# Side-chain swaps in a minibinder against a tick SP-RING-type domain-containing protein

The target is an SP-RING-type domain-containing protein from Amblyomma americanum.

Target sequence: MFLPTCASCGVQVSLDCPLAQRTINIPCRGVRCGHAQCFDVYSYLGCHEATLEPSWCCPVCREKVFVQDIRVDVFTLNILIRAGARFNAVELRADGSCEFPTSGDDRNVSGGKDSSAKAEAAP

Starting binder sequence: QSAIELLKEYIRRMLKKMMRKLPDADEDEKRMLRELMEQFEEKMEEIEEKADELDEEELSKAFVPIIVAIRRAFRRIAIRRRRRQ

Here is the predicted structure of the unmutated complex.
């Protein structure tokens, strides 16, 4: 009740690109993306230019993101600089603040690494 | 630091990394990299003139094409290097 409720007040966001599975260098989203999760500009371009049948779909929400739809995410860019490659996730709170997890705690059931599994059960 | 400064530093690091990994670059590769460096520096001067007023959309329209050009240069060099192996 206590810690799970407090933990669910924020949203865990990965600092790793879902396409490259390594730290995002230049974080972006598409103009129509409604999610906090970013992907890497360089990796996104490479993924779709290397494929014979490129989808140009966001790896998170599947909305169309053509090159002209790419938007650099300044908020996440600042987080990445502060993280200094030491963290692979950040918790975004409702008040706009952010907090870095301790790496040893990522293995806990309530950790951010299983946030998508929880989303699996709820909406 | 502004988002423009951070993006400029990132692109400079990408280009520097590219230059350091290509000690064997042929004359075409060297010319391509020099032209890219010149285009980048000209673009940076334009962006600095606008720095106080760029929102995220304008920032993206300024920097994403540069990243595209860098990626294309890396891809062309990588293809050439596989053929030279």
């Amino acid at each position: 009740m206590f810690l799970p409720t407090c933990a669910s007040c924020g949203v865990q966001v990965s600092l790793d690109c879902p396409l490259a599975q390594r730290t995002i260098n230049i974080p972006c989203r598409g103009v129509r993306c409604g999610h906090a999760q970013c992907f890497d500009v360089y990796s996104y371009l490479g993924c779709h230019e290397a494929t014979l049948e490129p989808s140009w779909c966001c790896p998170v929400c599947r909305e169309k993101v053509f090159v002209q739809d790419i938007r650099v995410d300044v908020f996440t860019l600042n987080i990445l600089i502060r993280a200094g490659a030491r963290f692979n996730a950040v918790e975004l709170r409702a008040d706009g603040s952010c907090e870095f997890p301790t790496s040893g705690d990522d293995r806990n059931v309530s950790g951010g690494k299983d946030s998508s599994a929880k989303a699996e059960a709820a909406p | 630091q502004s988002a423009i400064e951070l993006l400029k530093e990132y692109i400079r690091r990408m280009l520097k990394k590219m230059m350091r990994k290509l000690p064997d670059a042929d004359e075409d590769e060297k010319r391509m990299l020099r032209e890219l460096m010149e285009q980048f520096e000209e673009k940076m001067e334009e962006i600095e003139e606008k720095a106080d007023e760029l929102d995220e959309e304008e920032l993206s329209k300024a920097f994403v094409p540069i990243i595209v050009a860098i990626r294309r240069a890396f891809r062309r060099i990588a293809i050439r290097r596989r053929r030279r192996q």

All structures are computed, and each reported effect rests on a prediction of the interface rather than a measurement.

## Helix 3 along the target's strand and helix

The S60N mutant is predicted to bind worse than the starting design. Like serine, the binder's Asn60 lies against target Arg71 and hydrogen bonds to the backbone of target Val72, and it adds packing on Val72. Binder Ala3, Leu7 and Glu57 lose contacts, so the larger amide may unsettle the surrounding fit.

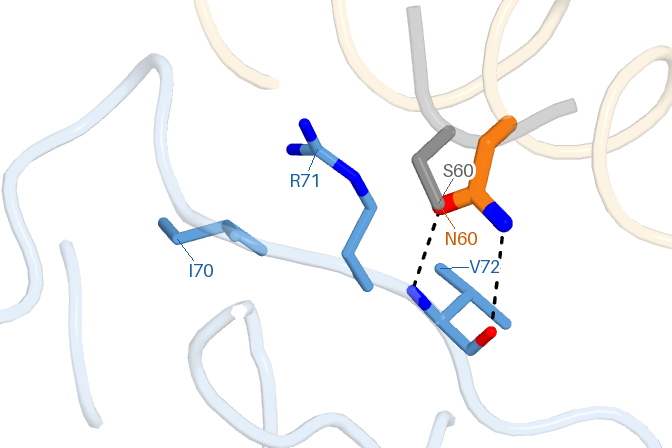
S60N beside target Ile70, Arg71 and Val72, with the old side chain gray, the new one orange and target residues blue. The close-ups each come from a single predicted structure, whose polar contacts are dashed; the text counts only contacts that most of the models share.

Together, E56R, E57T and V64I have a negative predicted effect. Binder Ile64 extends from target Ile70 to Val41 and Val72. However, Thr57 gives up the salt bridge to target Arg71, and Arg56 loses the hydrogen bond to the backbone of target Val74. These polar losses may outweigh the added packing, though no swap is isolated.

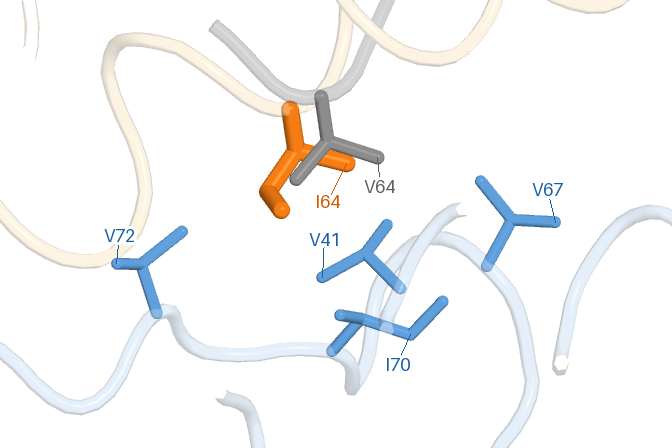
V64I with target Val41, Val67, Ile70 and Val72.

With I67Y, the binder is predicted to bind worse. Ile67 sits among target Ile26, Val41, Tyr42 and Leu45, whereas tyrosine no longer contacts Ile26. This hydrophobic patch probably suits a compact aliphatic group better than a long ring with a polar tip.

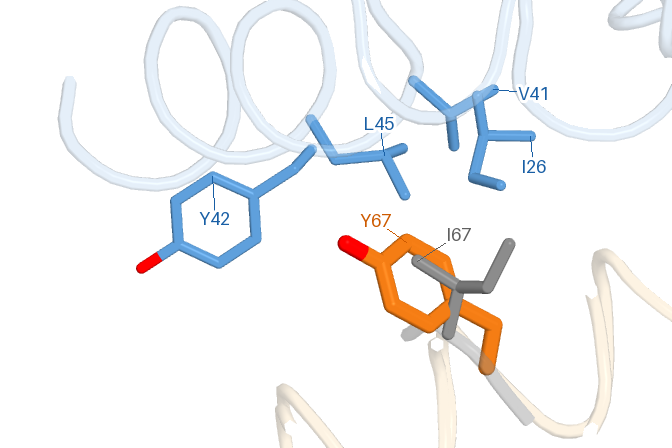
I67Y with target Ile26, Val41, Tyr42 and Leu45.

The predicted effect of R71K is negative. The binder's Arg71 runs across target Tyr42, Leu45 and Gly46 to form a salt bridge with Glu49. The shorter lysine keeps only Tyr42 and Leu45, suggesting that positive charge alone is insufficient here.

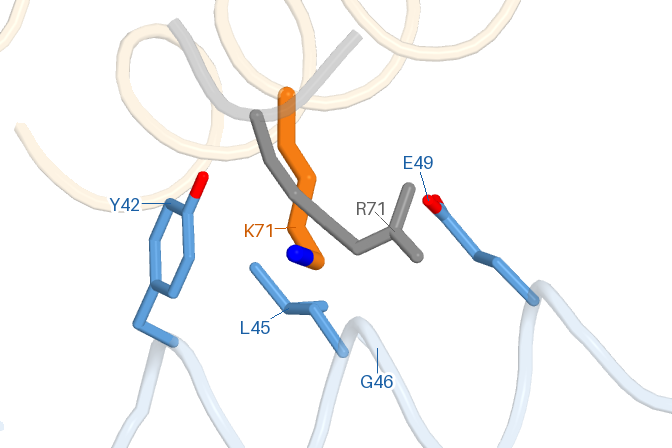
R71K with target Tyr42, Leu45, Gly46 and Glu49.

The V64T mutant is predicted to bind far worse. Binder Val64 packs against target Ile70, but threonine yields no reliable bound arrangement. The two side chains are similar in shape, so the likely cost is placing a hydroxyl against a nonpolar surface.

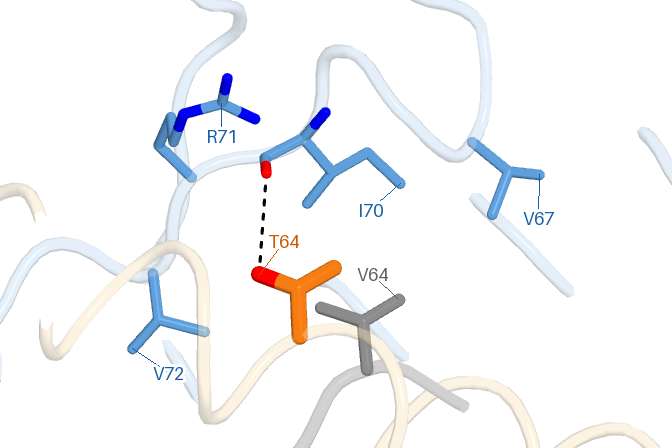
V64T with target Val67, Ile70, Arg71 and Val72.

Combining E56Y, R71Y and F74M leaves predicted binding about the same. Binder Tyr56 retains packing on target Val74 but loses the hydrogen bond, while Met74, like phenylalanine, only grazes target Tyr42. Binder Tyr71 covers target Tyr42, Leu45, Gly46 and Glu49 without a salt bridge, so that bridge appears dispensable in this combination. The starting design is kept.

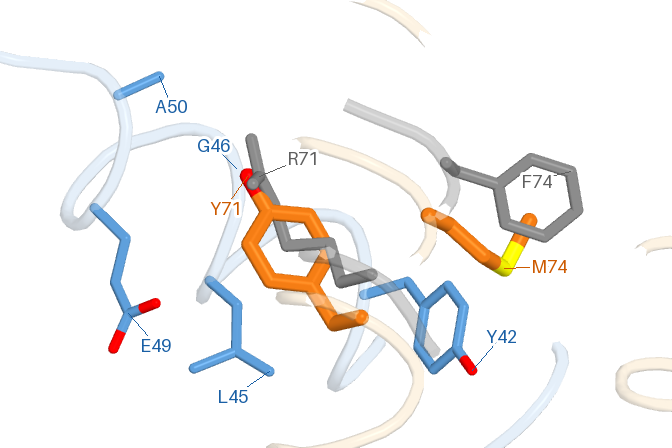
R71Y and F74M with target Tyr42, Leu45, Gly46, Glu49 and Ala50.

## Helix 1 and position 71 of the binder

The L6I mutant is predicted to bind far better. Both isomers pack against target Leu77 and Ile81, while binder Leu7 and Ile67 lose some contacts, so the contacts do not explain the gain. Branching nearer the backbone may simply fit this hydrophobic surface better. L6I is carried forward in the best design so far.

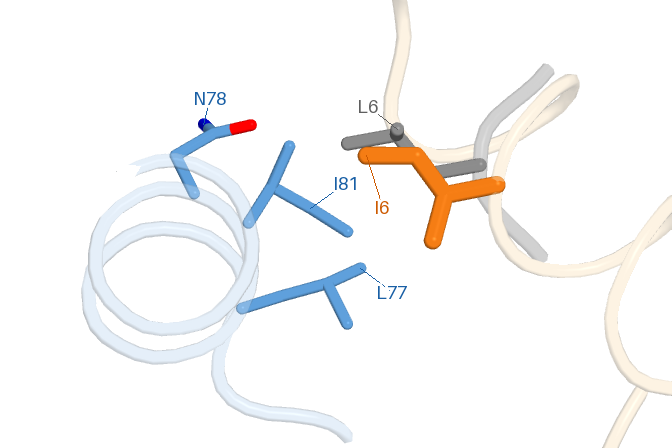
L6I with target Leu77, Asn78 and Ile81.

For A3L, M18L and R71F together, the predicted effect is strongly negative. Binder Leu3 adds target Asn78 to its Val74 contact, and position 18 stays off the interface. Phe71 packs along the target helix but cannot make the hydrogen bond to the Gly46 backbone that arginine forms in the L6I design. Binder Leu7 and Tyr10 also leave target Ile26, and either loss could contribute.

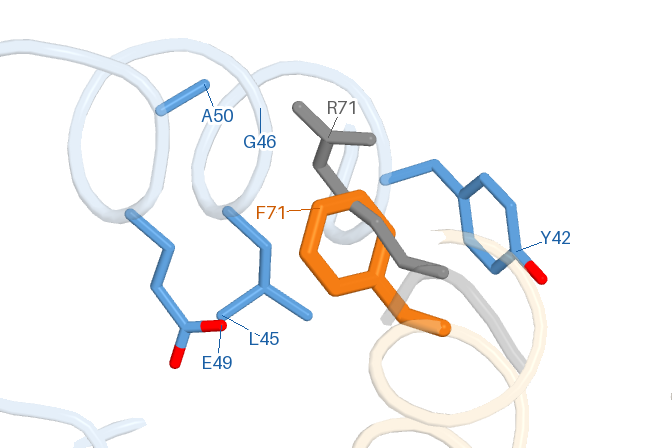
R71F with target Tyr42, Leu45, Gly46, Glu49 and Ala50.

A mutant carrying Q1W, A3G and F74L is predicted to bind far worse. Binder Trp1 finds no stable partner, Gly3 loses most of alanine's contact with target Val74, and Leu74 gains packing on target Tyr42. The binder shifts, separating its Leu7 from target Ile26. Glycine removes a methyl group and tends to weaken helices, a plausible but unisolated cause.

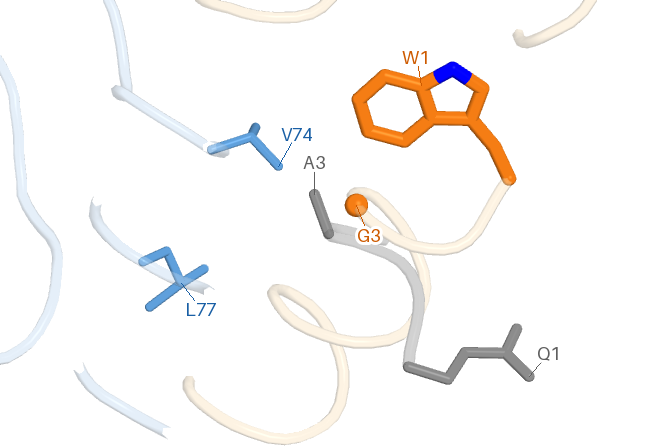
A3G and Q1W with target Val74 and Leu77.

On its own, R71F has a strongly negative predicted effect. The ring adds packing on target Glu49 but forfeits the hydrogen bond to Gly46. As the binder moves, its Leu7 leaves target Ile26 and its Glu56 loses the hydrogen bond to target Val74. Arginine may help hold this version of the binder in position.

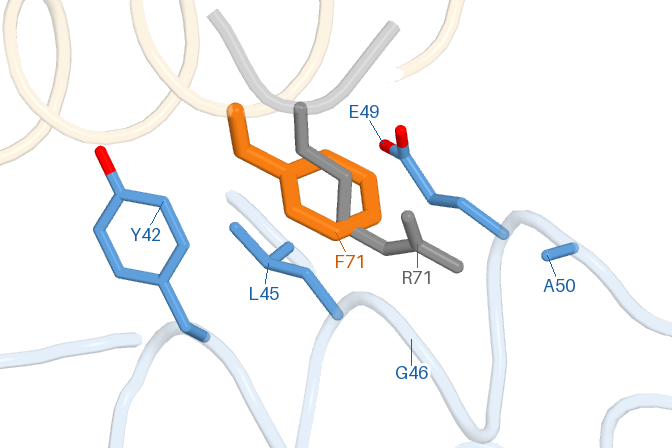
R71F with target Tyr42, Leu45, Gly46, Glu49 and Ala50.

The mutant with I47V, K61Q and R71F is predicted to bind better. Binder position 47, in helix 2, remains away from the target. Lys61 had no stable contact, but Gln61 packs on target Arg71 and Val72 and hydrogen bonds to the Val72 backbone. In a shifted pose, binder Phe71 spans the target helix from Tyr42 to Ala50.

Since R71F alone is unfavorable, the accompanying swaps evidently matter. A neutral amide anchored beside the target's arginine is the more visible explanation, but K61Q is not separated from I47V. All three swaps join L6I in the best design so far.

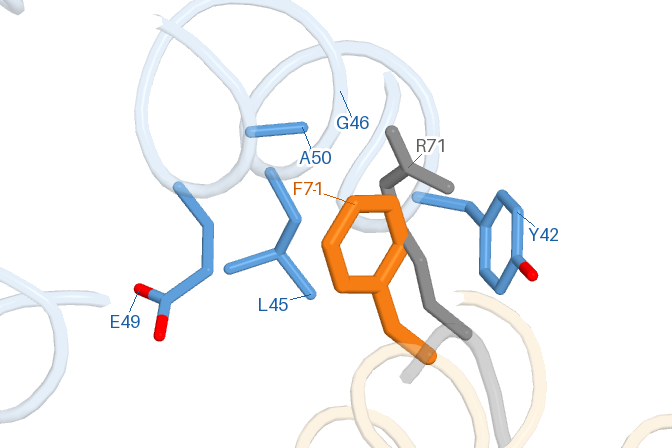
R71F with target Tyr42, Leu45, Gly46, Glu49 and Ala50.

## Binder positions facing the target's loop and strand

With Y10Q, the binder is predicted to bind far worse. Glutamine still touches target Asn25 and Ile26, but the pose changes and binder Ala3, Glu56 and Glu57 all lose target Val74. The broad tyrosine ring may brace helix 1 against the target loop in a way that a flexible amide cannot.

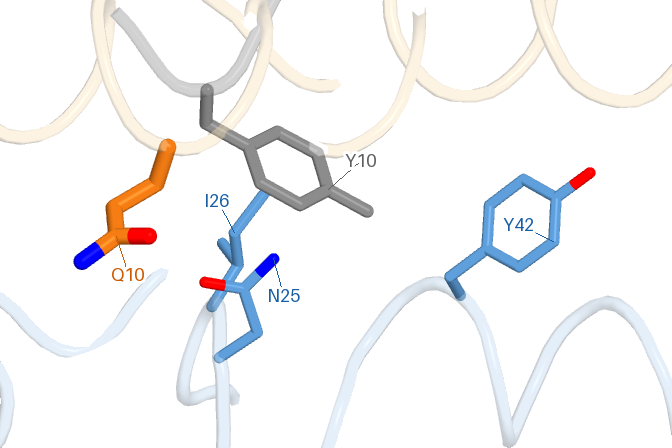
Y10Q with target Asn25, Ile26 and Tyr42.

In the current design, the predicted effect of S60N is strongly negative. Binder Ser60 now only brushes the target, whereas Asn60 packs on target Arg71 and Val72 and hydrogen bonds to the Val72 backbone. Binder Gln61 loses its own bond to that backbone, suggesting that the neighboring amides compete for one site.

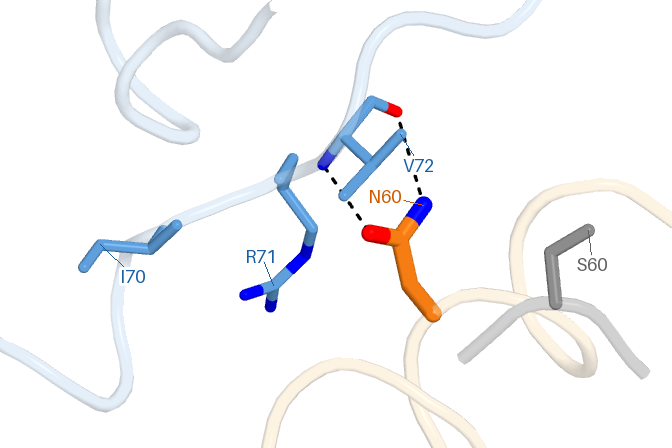
S60N with target Ile70, Arg71 and Val72, the old binder laid onto the new pose.

The combination of A3L, Y10Q and S60N is predicted to bind far worse. The binder shifts, and its Gln10 trades packing on target Asn25 and Ile26 for Leu77 and Ile81, with a backbone hydrogen bond to Asn25. Binder Leu3 loses target Leu77, and Asn60 again bonds to target Val72. Y10Q and S60N are each unfavorable alone, so the role of A3L is unclear.

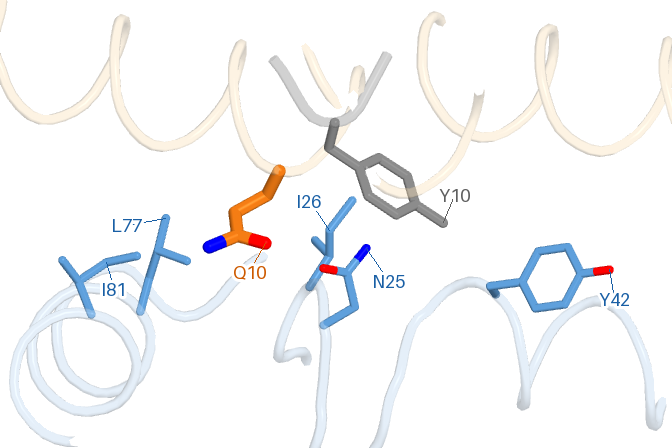
Y10Q with target Asn25, Ile26, Tyr42, Leu77 and Ile81.

## The rim of the interface and the target helix

M18L leaves predicted binding essentially unchanged. Neither hydrophobic side chain at this helix 1 position makes lasting contact with the target, consistent with the neutral result. Methionine is retained.

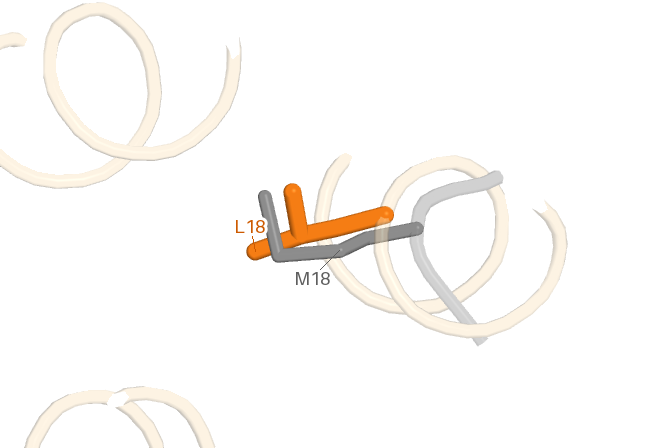
M18L, with no target residue close enough to be drawn.

K16L, E57D and R80Y together give a strongly negative predicted effect. Binder positions 16 and 80 lack stable target contacts before and after. The shorter Asp57 loses glutamate's packing on target Val74, and the binder moves, breaking the hydrogen bond from its Gln61 to target Val72. Lost reach may contribute, as may removing two positive charges from the binder.

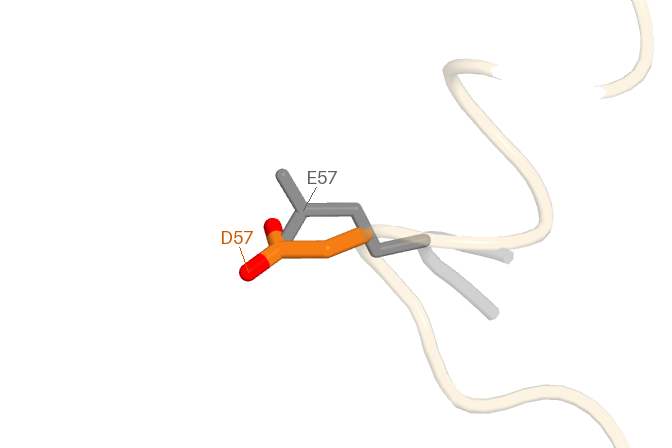
E57D, the old binder laid onto the new pose, with no target residue close enough to be drawn.

A mutant with S2V, F71S and R72K is predicted to bind far worse, with no dependable pose. Beforehand, binder Ser2 grazes target Ile81, Phe71 covers the target helix, and Arg72 forms a salt bridge with target Glu49. Replacing the large ring with serine is a likely cause, although the other swaps cannot be excluded.

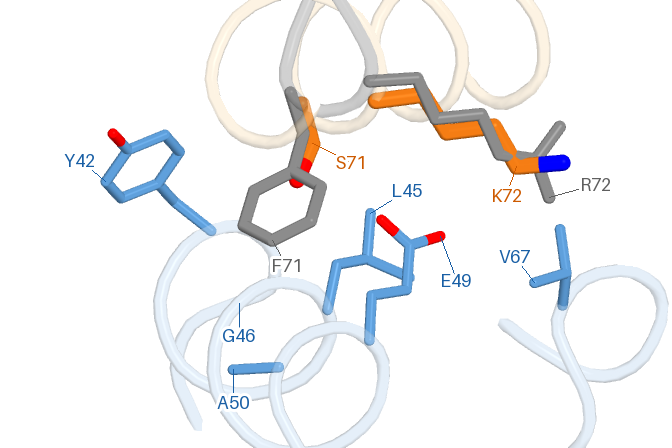
F71S and R72K with target Tyr42, Leu45, Gly46, Glu49, Ala50 and Val67.

The predicted effect of R82A is neutral. Neither arginine nor alanine engages the target from this position near the end of binder helix 3. The swap is not carried forward.

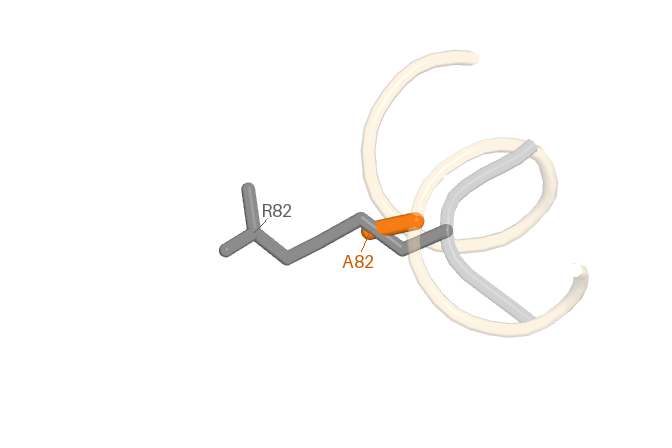
R82A, with no target residue close enough to be drawn.

## What the target favors

The best design overall carries L6I, I47V, K61Q and R71F. It is predicted to bind far better than the starting design, and its interface is modelled with confidence.

Final binder sequence: QSAIEILKEYIRRMLKKMMRKLPDADEDEKRMLRELMEQFEEKMEEVEEKADELDEEELSQAFVPIIVAIFRAFRRIAIRRRRRQ

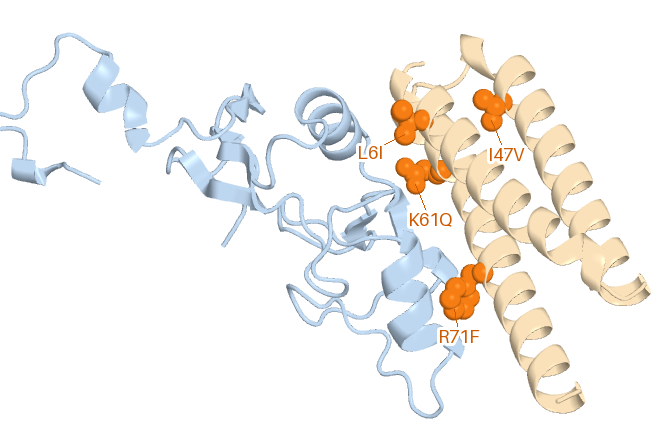
The whole final complex, with the target pale blue, the binder pale orange and side chains that differ from the start as orange spheres.

On binder helix 1, the predictions favor isoleucine at position 6 against target Leu77 and Ile81, and tyrosine at 10 against target Asn25 and Ile26. Binder Ala3, Leu7 and Met14 complete this largely hydrophobic face.

On helix 3, they favor nonpolar valine at 64 against target Ile70, and isoleucine over tyrosine at 67. The preferred design pairs a small Ser60 with Gln61, which hydrogen bonds to the backbone of target Val72. Binder position 71 appears to need a large side chain across the target helix: arginine serves in the starting context, and phenylalanine when accompanied by Gln61 and Val47. Binder Arg72 then supplies the salt bridge to target Glu49.

The predictions argue against asparagine at binder position 60, threonine at 64, glutamine at 10, and lysine or an unaccompanied phenylalanine at 71. They also favor preserving the existing fit over simply adding contacts, since several swaps that gain partners locally lose others elsewhere and are predicted to bind worse.